Q: The target is a DUF1638 domain-containing protein from Alphaproteobacteria, or possibly one domain of it.

Target sequence: MTRSQTVKTGDVKTGDARTGDVKTGDARTGDVKTGDIKTGDYTPGGLTLLACGALAHEILAITSQFPDGMVDLTCLPASWHNHPEKIVPGLARKVASLRRKGRQIAVIYGDCGTGGEIDAFLEREGLTRIPGPHCYEMFLGTAEFDAEMEDQIGTFFLTDYMVRHFERIVMQGMGLRAYPQLRDMYFGNYTRALYIAQTDDEGLRQKARRAADELGLTYDYRFTGYGAFPDFVADAITASTSQTSQQKQRR

Starting minibinder: MEIREVDDELVRKLMDELLEALGERIERKLRENGLEEILDEVKKYVKSSRYLHSQFIPYIRYILKKLR

The predicted pose of the binder on its target:
């Protein structure tokens, strides 16, 4: 059974905050707004995935393959990758809110530059997260990621998210449109851009090649699909259904 | 085999040091090329750039895995 609301990528705004329709996220960066991505109901005992907004499109594609109400997604702003001190407080607020609604929680974050603070928080709260240090390795797999780095350490990484938002985040956000001379100061030690693609989309491939050209880098492409993410989601759903039938209470 | 596992606190510390070093290098290059008038604005771009944090983590982890 498929329902169209489970793949509403339209809930992920393209970053036009001037429309006045949202209250979370940074529209200039194209962040997915927290709380705007709601695919399920608030049935107690159901599973919510708590993730970085940079992964919203990928996670929604995965969750659309499950019956309605079995799993939903809540995101925190993707821009917090540059402000890792915000991540744990944001996780704490969202975890508290979801627990008040009786939701089970699985987390889709790497360490994200928090210096281990995400894992310390999750241990305190009895929560689990997707294994792996960062999304590039989660998509490629460890052996393939290590091989790509050994081949060319001067690699600038792109994902579907970074390709979609390249102009806003990189060209505008690093000042490269205002000051083109900054390009070689930022990227002079890089040799290539590697597009790690979650989807097999010609438009994104063309955008990624143009991004490499803008940076003066050679272009490499690796289609991975969703990497480790589908198995993690399936496992989290399985664990949540095993826990829903019985809850132990201790005094 | 100097490091048996990658320490996340060390990764964060090195990430911060690399970002600071990049900013200092860019500042020096702007001065060397007579572009001091844009230095204050460029410093804002460097400090607020979100992409740098995400790009440093894979490099730092890879390097730490290769150290002896």
């Amino acid at each position: 059974m498929t329902r169209s609301q489970t793949v509403k990528t339209g809930d992920v705004k393209t970053g036009d905050a001037r429309t006045g329709d949202v209250k979370t996220g940074d529209a200039r960066t194209g962040d997915v707004k927290t709380g705007d991505i709601k695919t399920g109901d608030y049935t107690p005992g159901g599973l919510t995935l708590l993730a970085c907004g940079a992964l919203a499109h990928e996670i929604l594609a995965i969750t659309s393959q499950f019956p309605d109400g079995m799993v939903d997604l809540t995101c925190l702003p993707a821009s917090w990758h540059n402000h890792p001190e915000k991540i744990v407080p944001g996780l704490a607020r969202k975890v508290a809110s979801l627990r008040r609604k009786g939701r089970q929680i699985a987390v889709i974050y790497g360490d994200c530059g928090t210096g281990g603070e995400i894992d310390a928080f999750l241990e305190r709260e009895g929560l689990t997260r997707i294994p792996g240090p960062h999304c590039y390795e989660m998509f490629l797999g460890t052996a393939e990621f290590d091989a790509e780095m050994e081949d060319q350490i001067g690699t600038f990484f792109l994902t579907d998210y970074m390709v979609r938002h390249f102009e806003r985040i990189v060209m505008q956000g690093m000042g490269l449109r205002a000051y083109p001379q900054l390009r070689d100061m930022y990227f002079g030690n890089y040799t290539r851009a590697l597009y790690i693609a979650q989807t097999d989309d010609e438009g994104l491939r063309q955008k990624a090649r143009r991004a490499a050209d803008e940076l003066g880098l050679t272009y490499d492409y690796r289609f991975t699909g969703y990497g480790a993410f589908p198995d993690f989601v399936a496992d989290a759903i399985t664990a949540s259904t095993s826990q829903t039938s019985q809850q132990k209470q201790r005094r | 085999m100097e490091i048996r596992e990658v320490d996340d606190e060390l990764v964060r510390k090195l990430m911060d040091e690399l970002l600071e070093a990049l900013g200092e290098r860019i500042e020096r290059k702007l001065r060397e090329n007579g572009l001091e008038e844009i230095l204050d604005e460029v410093k804002k771009y460097v400090k607020s750039s979100r992409y740098l944090h995400s790009q440093f983590i894979p490099y730092i982890r890879y390097i730490l895995k290769k150290l002896r």

All structures and binding effects here are computed predictions, not measurements.

What do the binder mutations D8Y, Q55N and K65R do?

A: Predicted affinity is lower, so the starting design remains the incumbent. Y8 removes a negative charge near the target's D111 and D119 and hydrogen-bonds to its R129. N55 adds a hydrogen bond to target Y136, and R65 a salt bridge to target E137. However, binder R50 and H53 lose contacts with target N82, which may offset these additions.

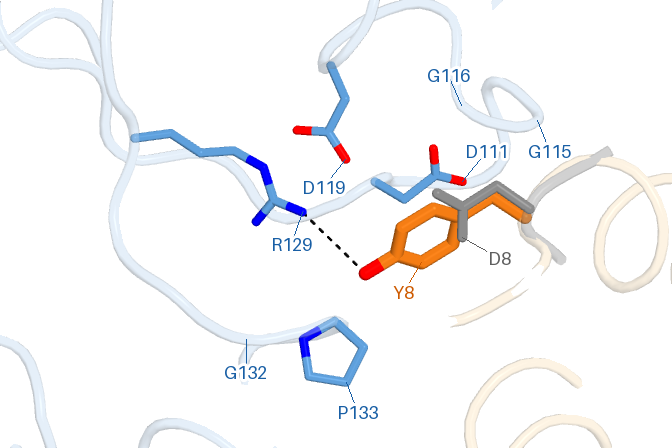
D8Y near target D111, D119 and R129, with the old side chain gray, the new one orange and target residues blue. Here and below, any dashes link polar atoms that lie close in one sampled model; the text follows the consensus of the predictions, so the two can differ.

Q: What about R4T, E9K and S54M?

A: They bring a predicted gain, and this mutant becomes the incumbent. Position 4 has no stable target contact, and position 9 only grazes target G115, before and after. On helix 3, S54 merely brushed target Y136, whereas the longer, nonpolar M54 rests against target H81. That packing is a plausible cause, though it is not isolated.

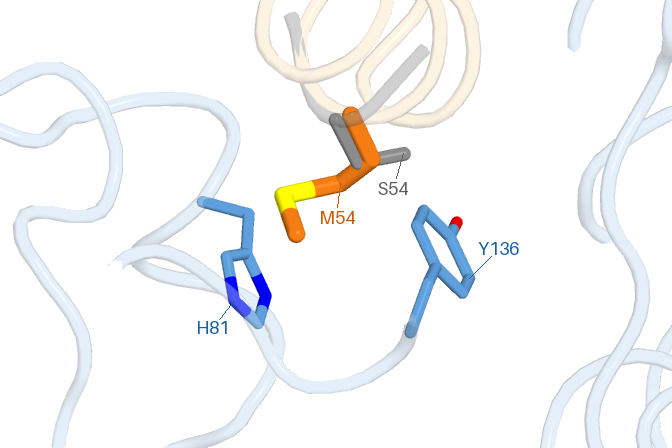
S54M with target H81 and Y136.

Q: How does a mutant with K29V, P58I and Y62N fare?

A: The predicted loss is large. V29 still meets target M185, but on helix 3, I58 trades target F145 for F157. The short, polar N62 keeps only target M149, giving up the tyrosine's contacts with D146 and I153 and its hydrogen bond to E150. Losing that broad ring probably matters.

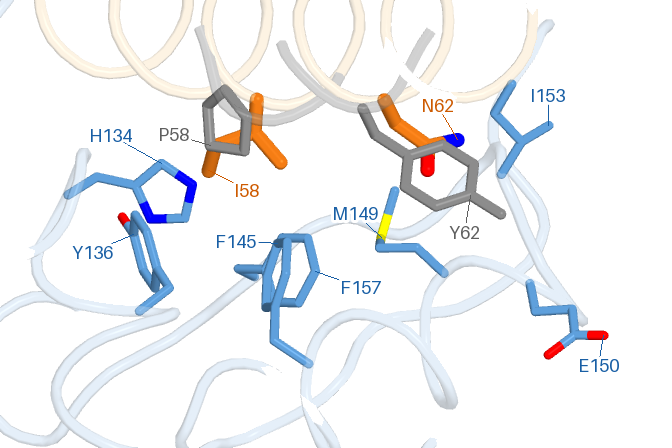
P58I and Y62N with target F145, M149, E150, I153 and F157.

Q: And V46I, S48E and R61A?

A: Predicted affinity falls. On helix 2, I46 keeps its contact with target Y186, and E48 keeps the backbone hydrogen bond to target N82. The clearest difference is on helix 3, where alanine cannot reach target P133 as R61 did.

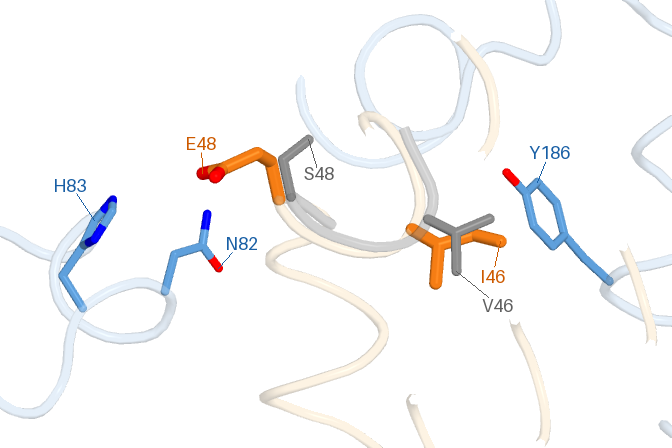
S48E and V46I with target N82, H83 and Y186.

Q: What happens with S48T, R50Y and H53S?

A: Predicted affinity is essentially unchanged, and the incumbent stays. Y50, early in helix 3, lies against target H81 and N82. It sheds the arginine's likely repulsion from target R168, but also its salt bridge to target D31, perhaps an even trade. T48 preserves the backbone bond to target N82, and position 53 still only skims target H81.

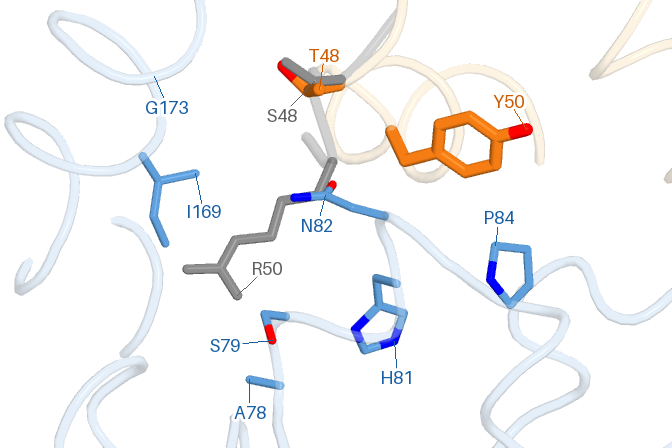
R50Y and S48T with target H81, N82 and I169.

Q: What comes of L35H, V42K and Y45M?

A: A large predicted loss. In the binder's loop, H35 loosens the leucine's contact with target Q181. On helix 2, K42 loses target L182 and brings a charge to a largely nonpolar patch, while M45 no longer reaches target Y179. Binder E41 also lets go of Y179, so this whole edge appears weakened.

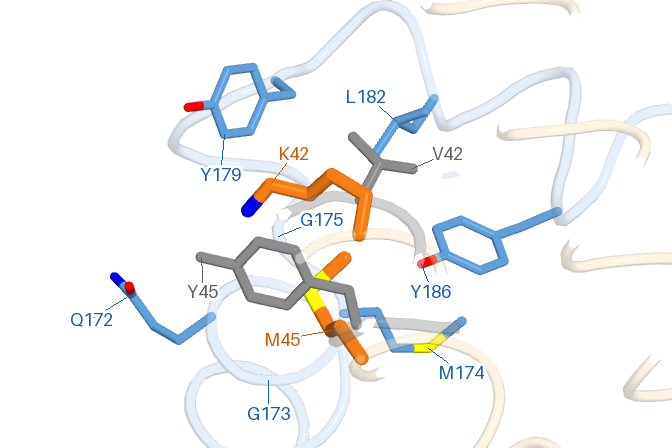
Y45M and V42K with target M174, Y179 and L182.

Q: How about L30H, E41K and R50Y?

A: Predicted affinity is much lower. H30, on helix 1, loses the leucine's hydrophobic contact with target M185. K41 gives up the glutamate's hydrogen bond to target Y179, whose hydroxyl suits a carboxylate partner. Y50 meets target A78, H81 and I169; since it was tolerated earlier, the other mutations are likelier causes.

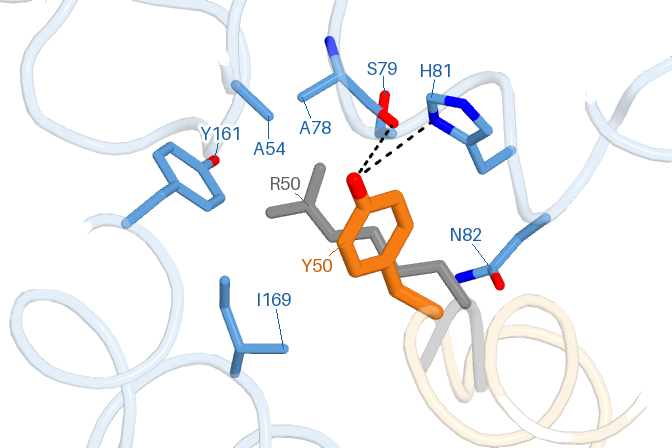
R50Y with target A78, H81 and I169.

Q: What is the effect of R12T, V42W and S48F?

A: This mutant shows a large predicted loss. T12, on helix 1, moves its hydrogen bond from the backbone of target G113 to that of G115. F48 touches target G173 but loses the backbone bond to N82. W42 hydrogen-bonds to target Y186, yet binder V46 loses that residue and E41 loses its bond to target Y179, suggesting that tryptophan crowds its neighbors.

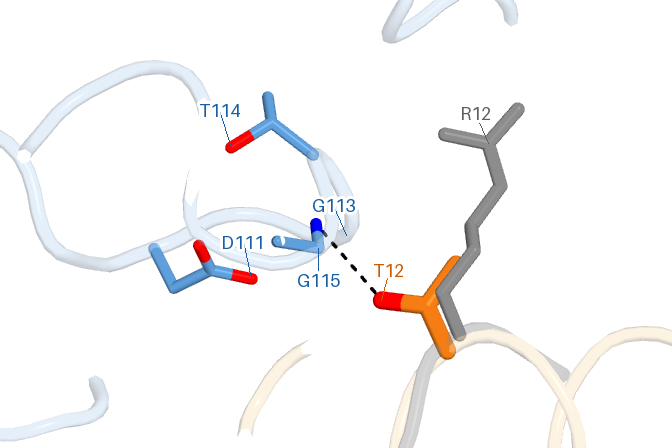
R12T with target G113, T114 and G115.

Q: Where do Y45R, R50Y and Y51A lead?

A: To higher predicted affinity and a new incumbent. R45 gives up target Y179 but hydrogen-bonds to the backbone of target Q172 and G173, a natural role for arginine. A51 surrenders the tyrosine's close contacts with target F156, M162 and V170, while Y50 now reaches target Y161 and M162 as well as A78, H81 and I169. Shrinking residue 51 may make room for the neighboring ring.

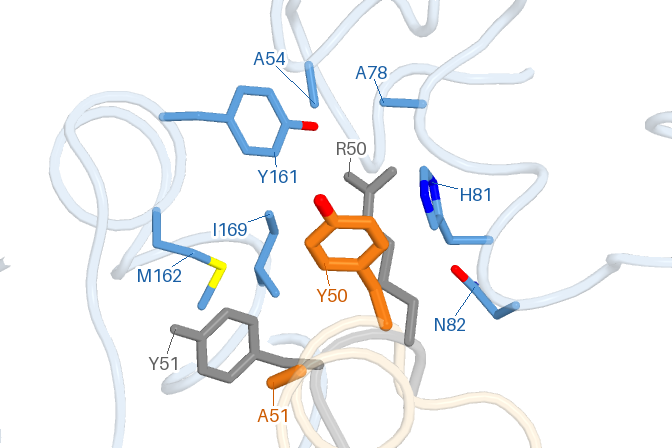
R50Y and Y51A with target H81, Y161, M162 and I169.

Q: What do D8Y, S48N and L52I do to that design?

A: They lower predicted affinity. Y8 again bonds to target R129, and N48 adds a hydrogen bond to target H83. But I52, on helix 3, keeps only target M174, where leucine also reached Y186, and binder R25 loses its bond to the backbone of target M185. Isoleucine's earlier branching may fit less well.

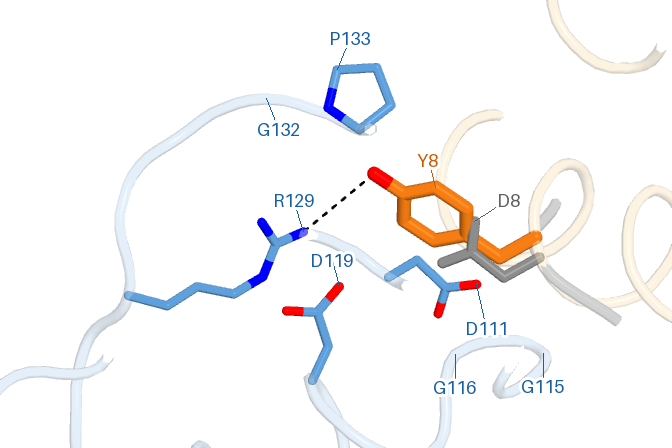
D8Y with target D111, R129 and P133.

Q: And D8Y with R25N and I26V?

A: The result is a predicted loss. Y8 keeps the aspartate's packing partners without the like charge. Further along helix 1, N25 lacks the arginine's bond to the backbone of target M185. V26 still touches target M185 and Y186, but binder L52 loses Y186, so this nonpolar cluster may loosen.

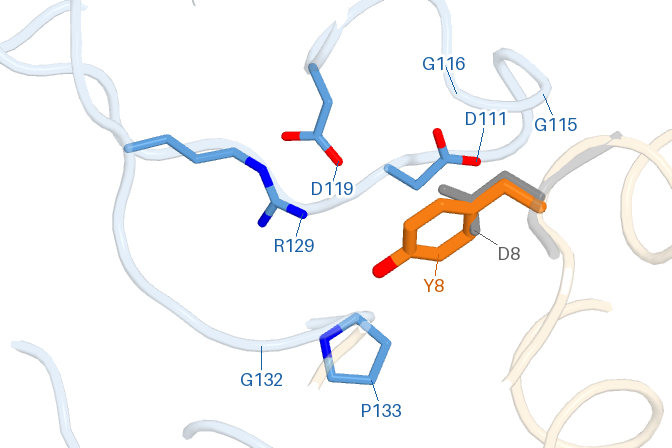
D8Y with target D111, G115 and G116.

Q: How do I38Y, Y50H and R61Q compare with the incumbent?

A: Predicted affinity drops sharply. Y38 meets target Y179 as isoleucine did. The smaller, more polar H50 bonds to the backbone of target A78 but loses M162, and Q61 only grazes target P133. Binder R45, I57 and P58 also shed contacts, hinting at a wider disturbance.

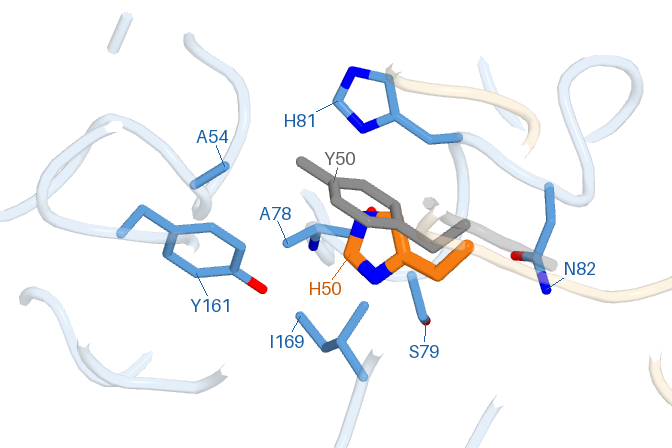
Y50H with target A78, H81, Y161 and I169.

Q: What about N33R, H53R and Q55N?

A: There is a predicted gain, and these mutations are carried forward. R33, on helix 1, lies against target M185, which asparagine hardly reached. R53 keeps the contact with target N82, and binder Y50 regains its backbone bond there. N55 loses a hydrogen bond to target Y136 but retains F156, F157 and the bond to the F157 backbone. Q55N also appeared in a predicted loss, so its own contribution is uncertain.

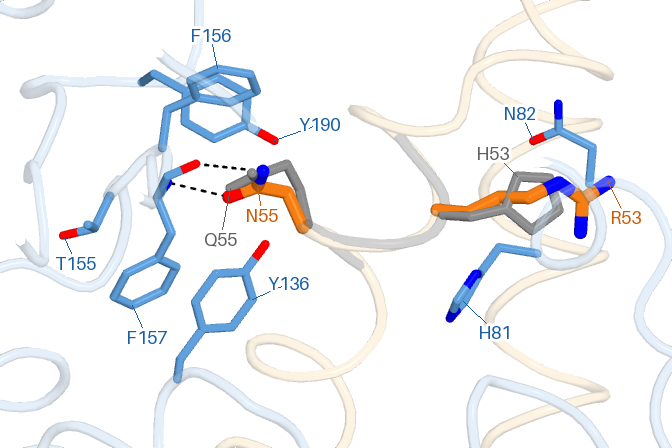
Q55N and H53R with target N82, Y136, F156 and F157.

Q: What follows from I26V, K29Q and P58A?

A: No real change in predicted affinity, so the incumbent holds. V26 and Q29 both stay on target M185. A58 loses target F157 but remains against H134, Y136 and F145, suggesting that a small nonpolar residue suffices here.

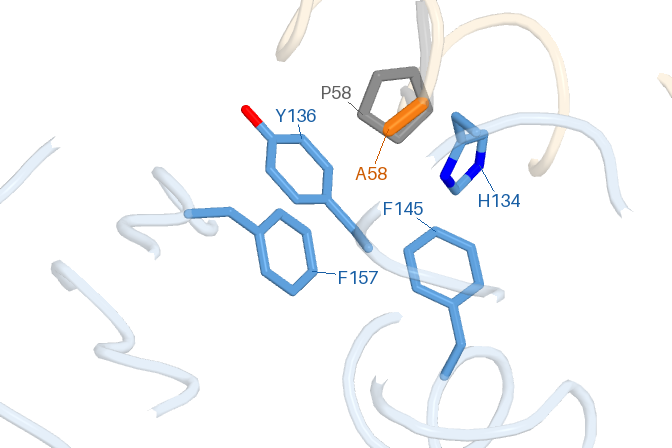
P58A with target H134, Y136, F145 and F157.

Q: And D8Y, R25N and K29Q?

A: Predicted affinity stays level, and none is kept. Y8 adds target P133, and Q29 retains target M185. In this incumbent R25 only brushes target N189, which may be why its replacement is now tolerated. Removing the like charge at position 8 has still produced no predicted gain in any combination.

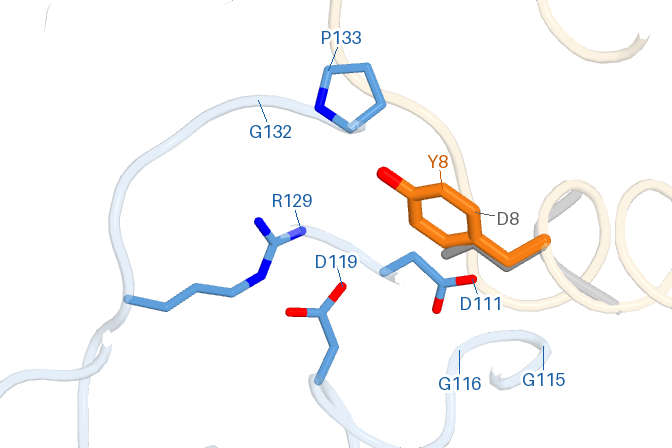
D8Y with target D111, D119 and P133.

Q: How do R12Y, A51M and K65Q turn out?

A: Predicted affinity is lower. Y12 adds contact with target G113, and M51 extends beyond target F156 to M162, I169 and V170. However, neutral Q65 cannot keep the lysine's salt bridge to target D146, and binder L22, I57 and Y62 lose contacts. The extra bulk may unsettle the fit elsewhere.

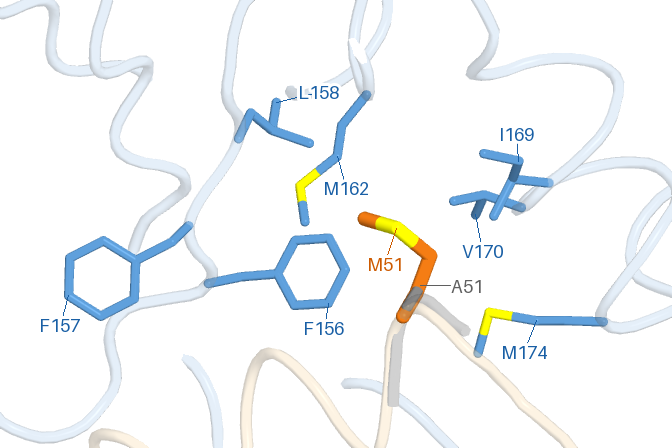
A51M with target F156, M162, I169 and V170.

Q: What about R12Q, R33I and N55W?

A: They give a large predicted loss. Q12 bonds to the backbone of target G113, and I33 shifts from target M185 to Q181. W55 reaches target T155 and Y190 but abandons F157, including the backbone hydrogen bond. Binder P58 loses F157 too, so the big ring probably displaces helix 3 from this strand.

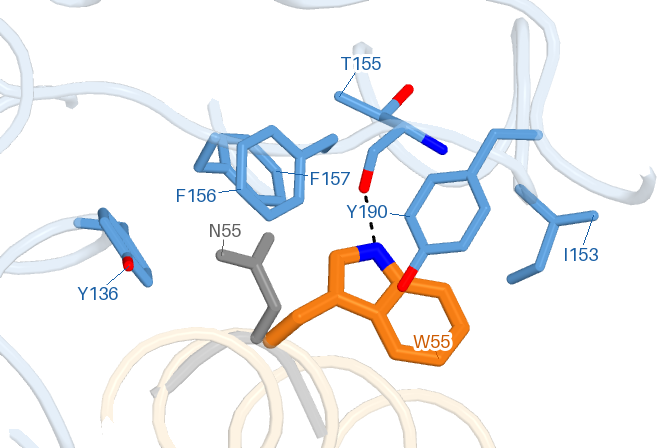
N55W with target T155, F156, F157 and Y190.

Q: Which design is best overall?

A: The one carrying R4T, E9K, N33R, Y45R, R50Y, Y51A, H53R, S54M and Q55N. Its predicted affinity is much higher than the starting design's, and its interface is modelled with confidence.

Final sequence: MEITEVDDKLVRKLMDELLEALGERIERKLRERGLEEILDEVKKRVKSSYALRMNFIPYIRYILKKLR

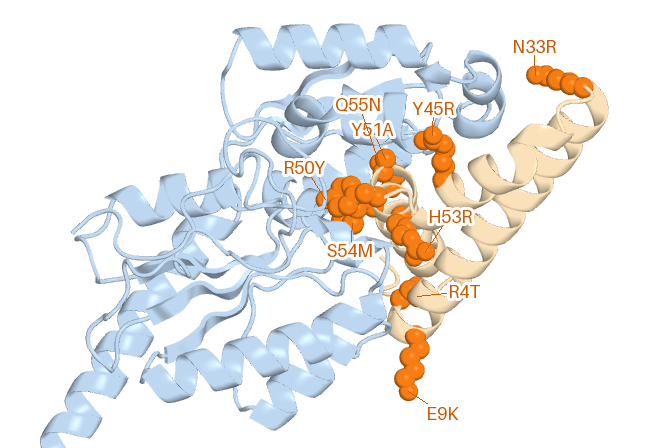
The final complex, with the target pale blue, the binder pale orange and side chains that differ from the start as orange spheres.

Q: What does this target want from a binder?

A: Mutations came in groups, so individual preferences are inferences. On binder helix 3, the predictions favor tyrosine at 50 beside a small residue at 51, leucine at 52, methionine at 54 and an amide at 55 that bonds to the backbone of target F157. They also favor proline or alanine at 58, arginine at 61 against target P133, tyrosine at 62 over target M149 and I153, and a positive charge at 65 for target D146.

Around target Y179, L182, M185 and Y186, they favor nonpolar binder residues at 26, 30, 35, 42 and 46, with glutamate at 41. Arginine suits position 45, against the target backbone, and 33, against target M185; every mutant replacing binder R12 has lower predicted affinity.

The predictions argue against tryptophan at 42 or 55, polar replacements at 30, 35 or 42, and shorter side chains at 61 or 62. New hydrogen bonds repeatedly bring no predicted gain when established contacts are lost alongside them.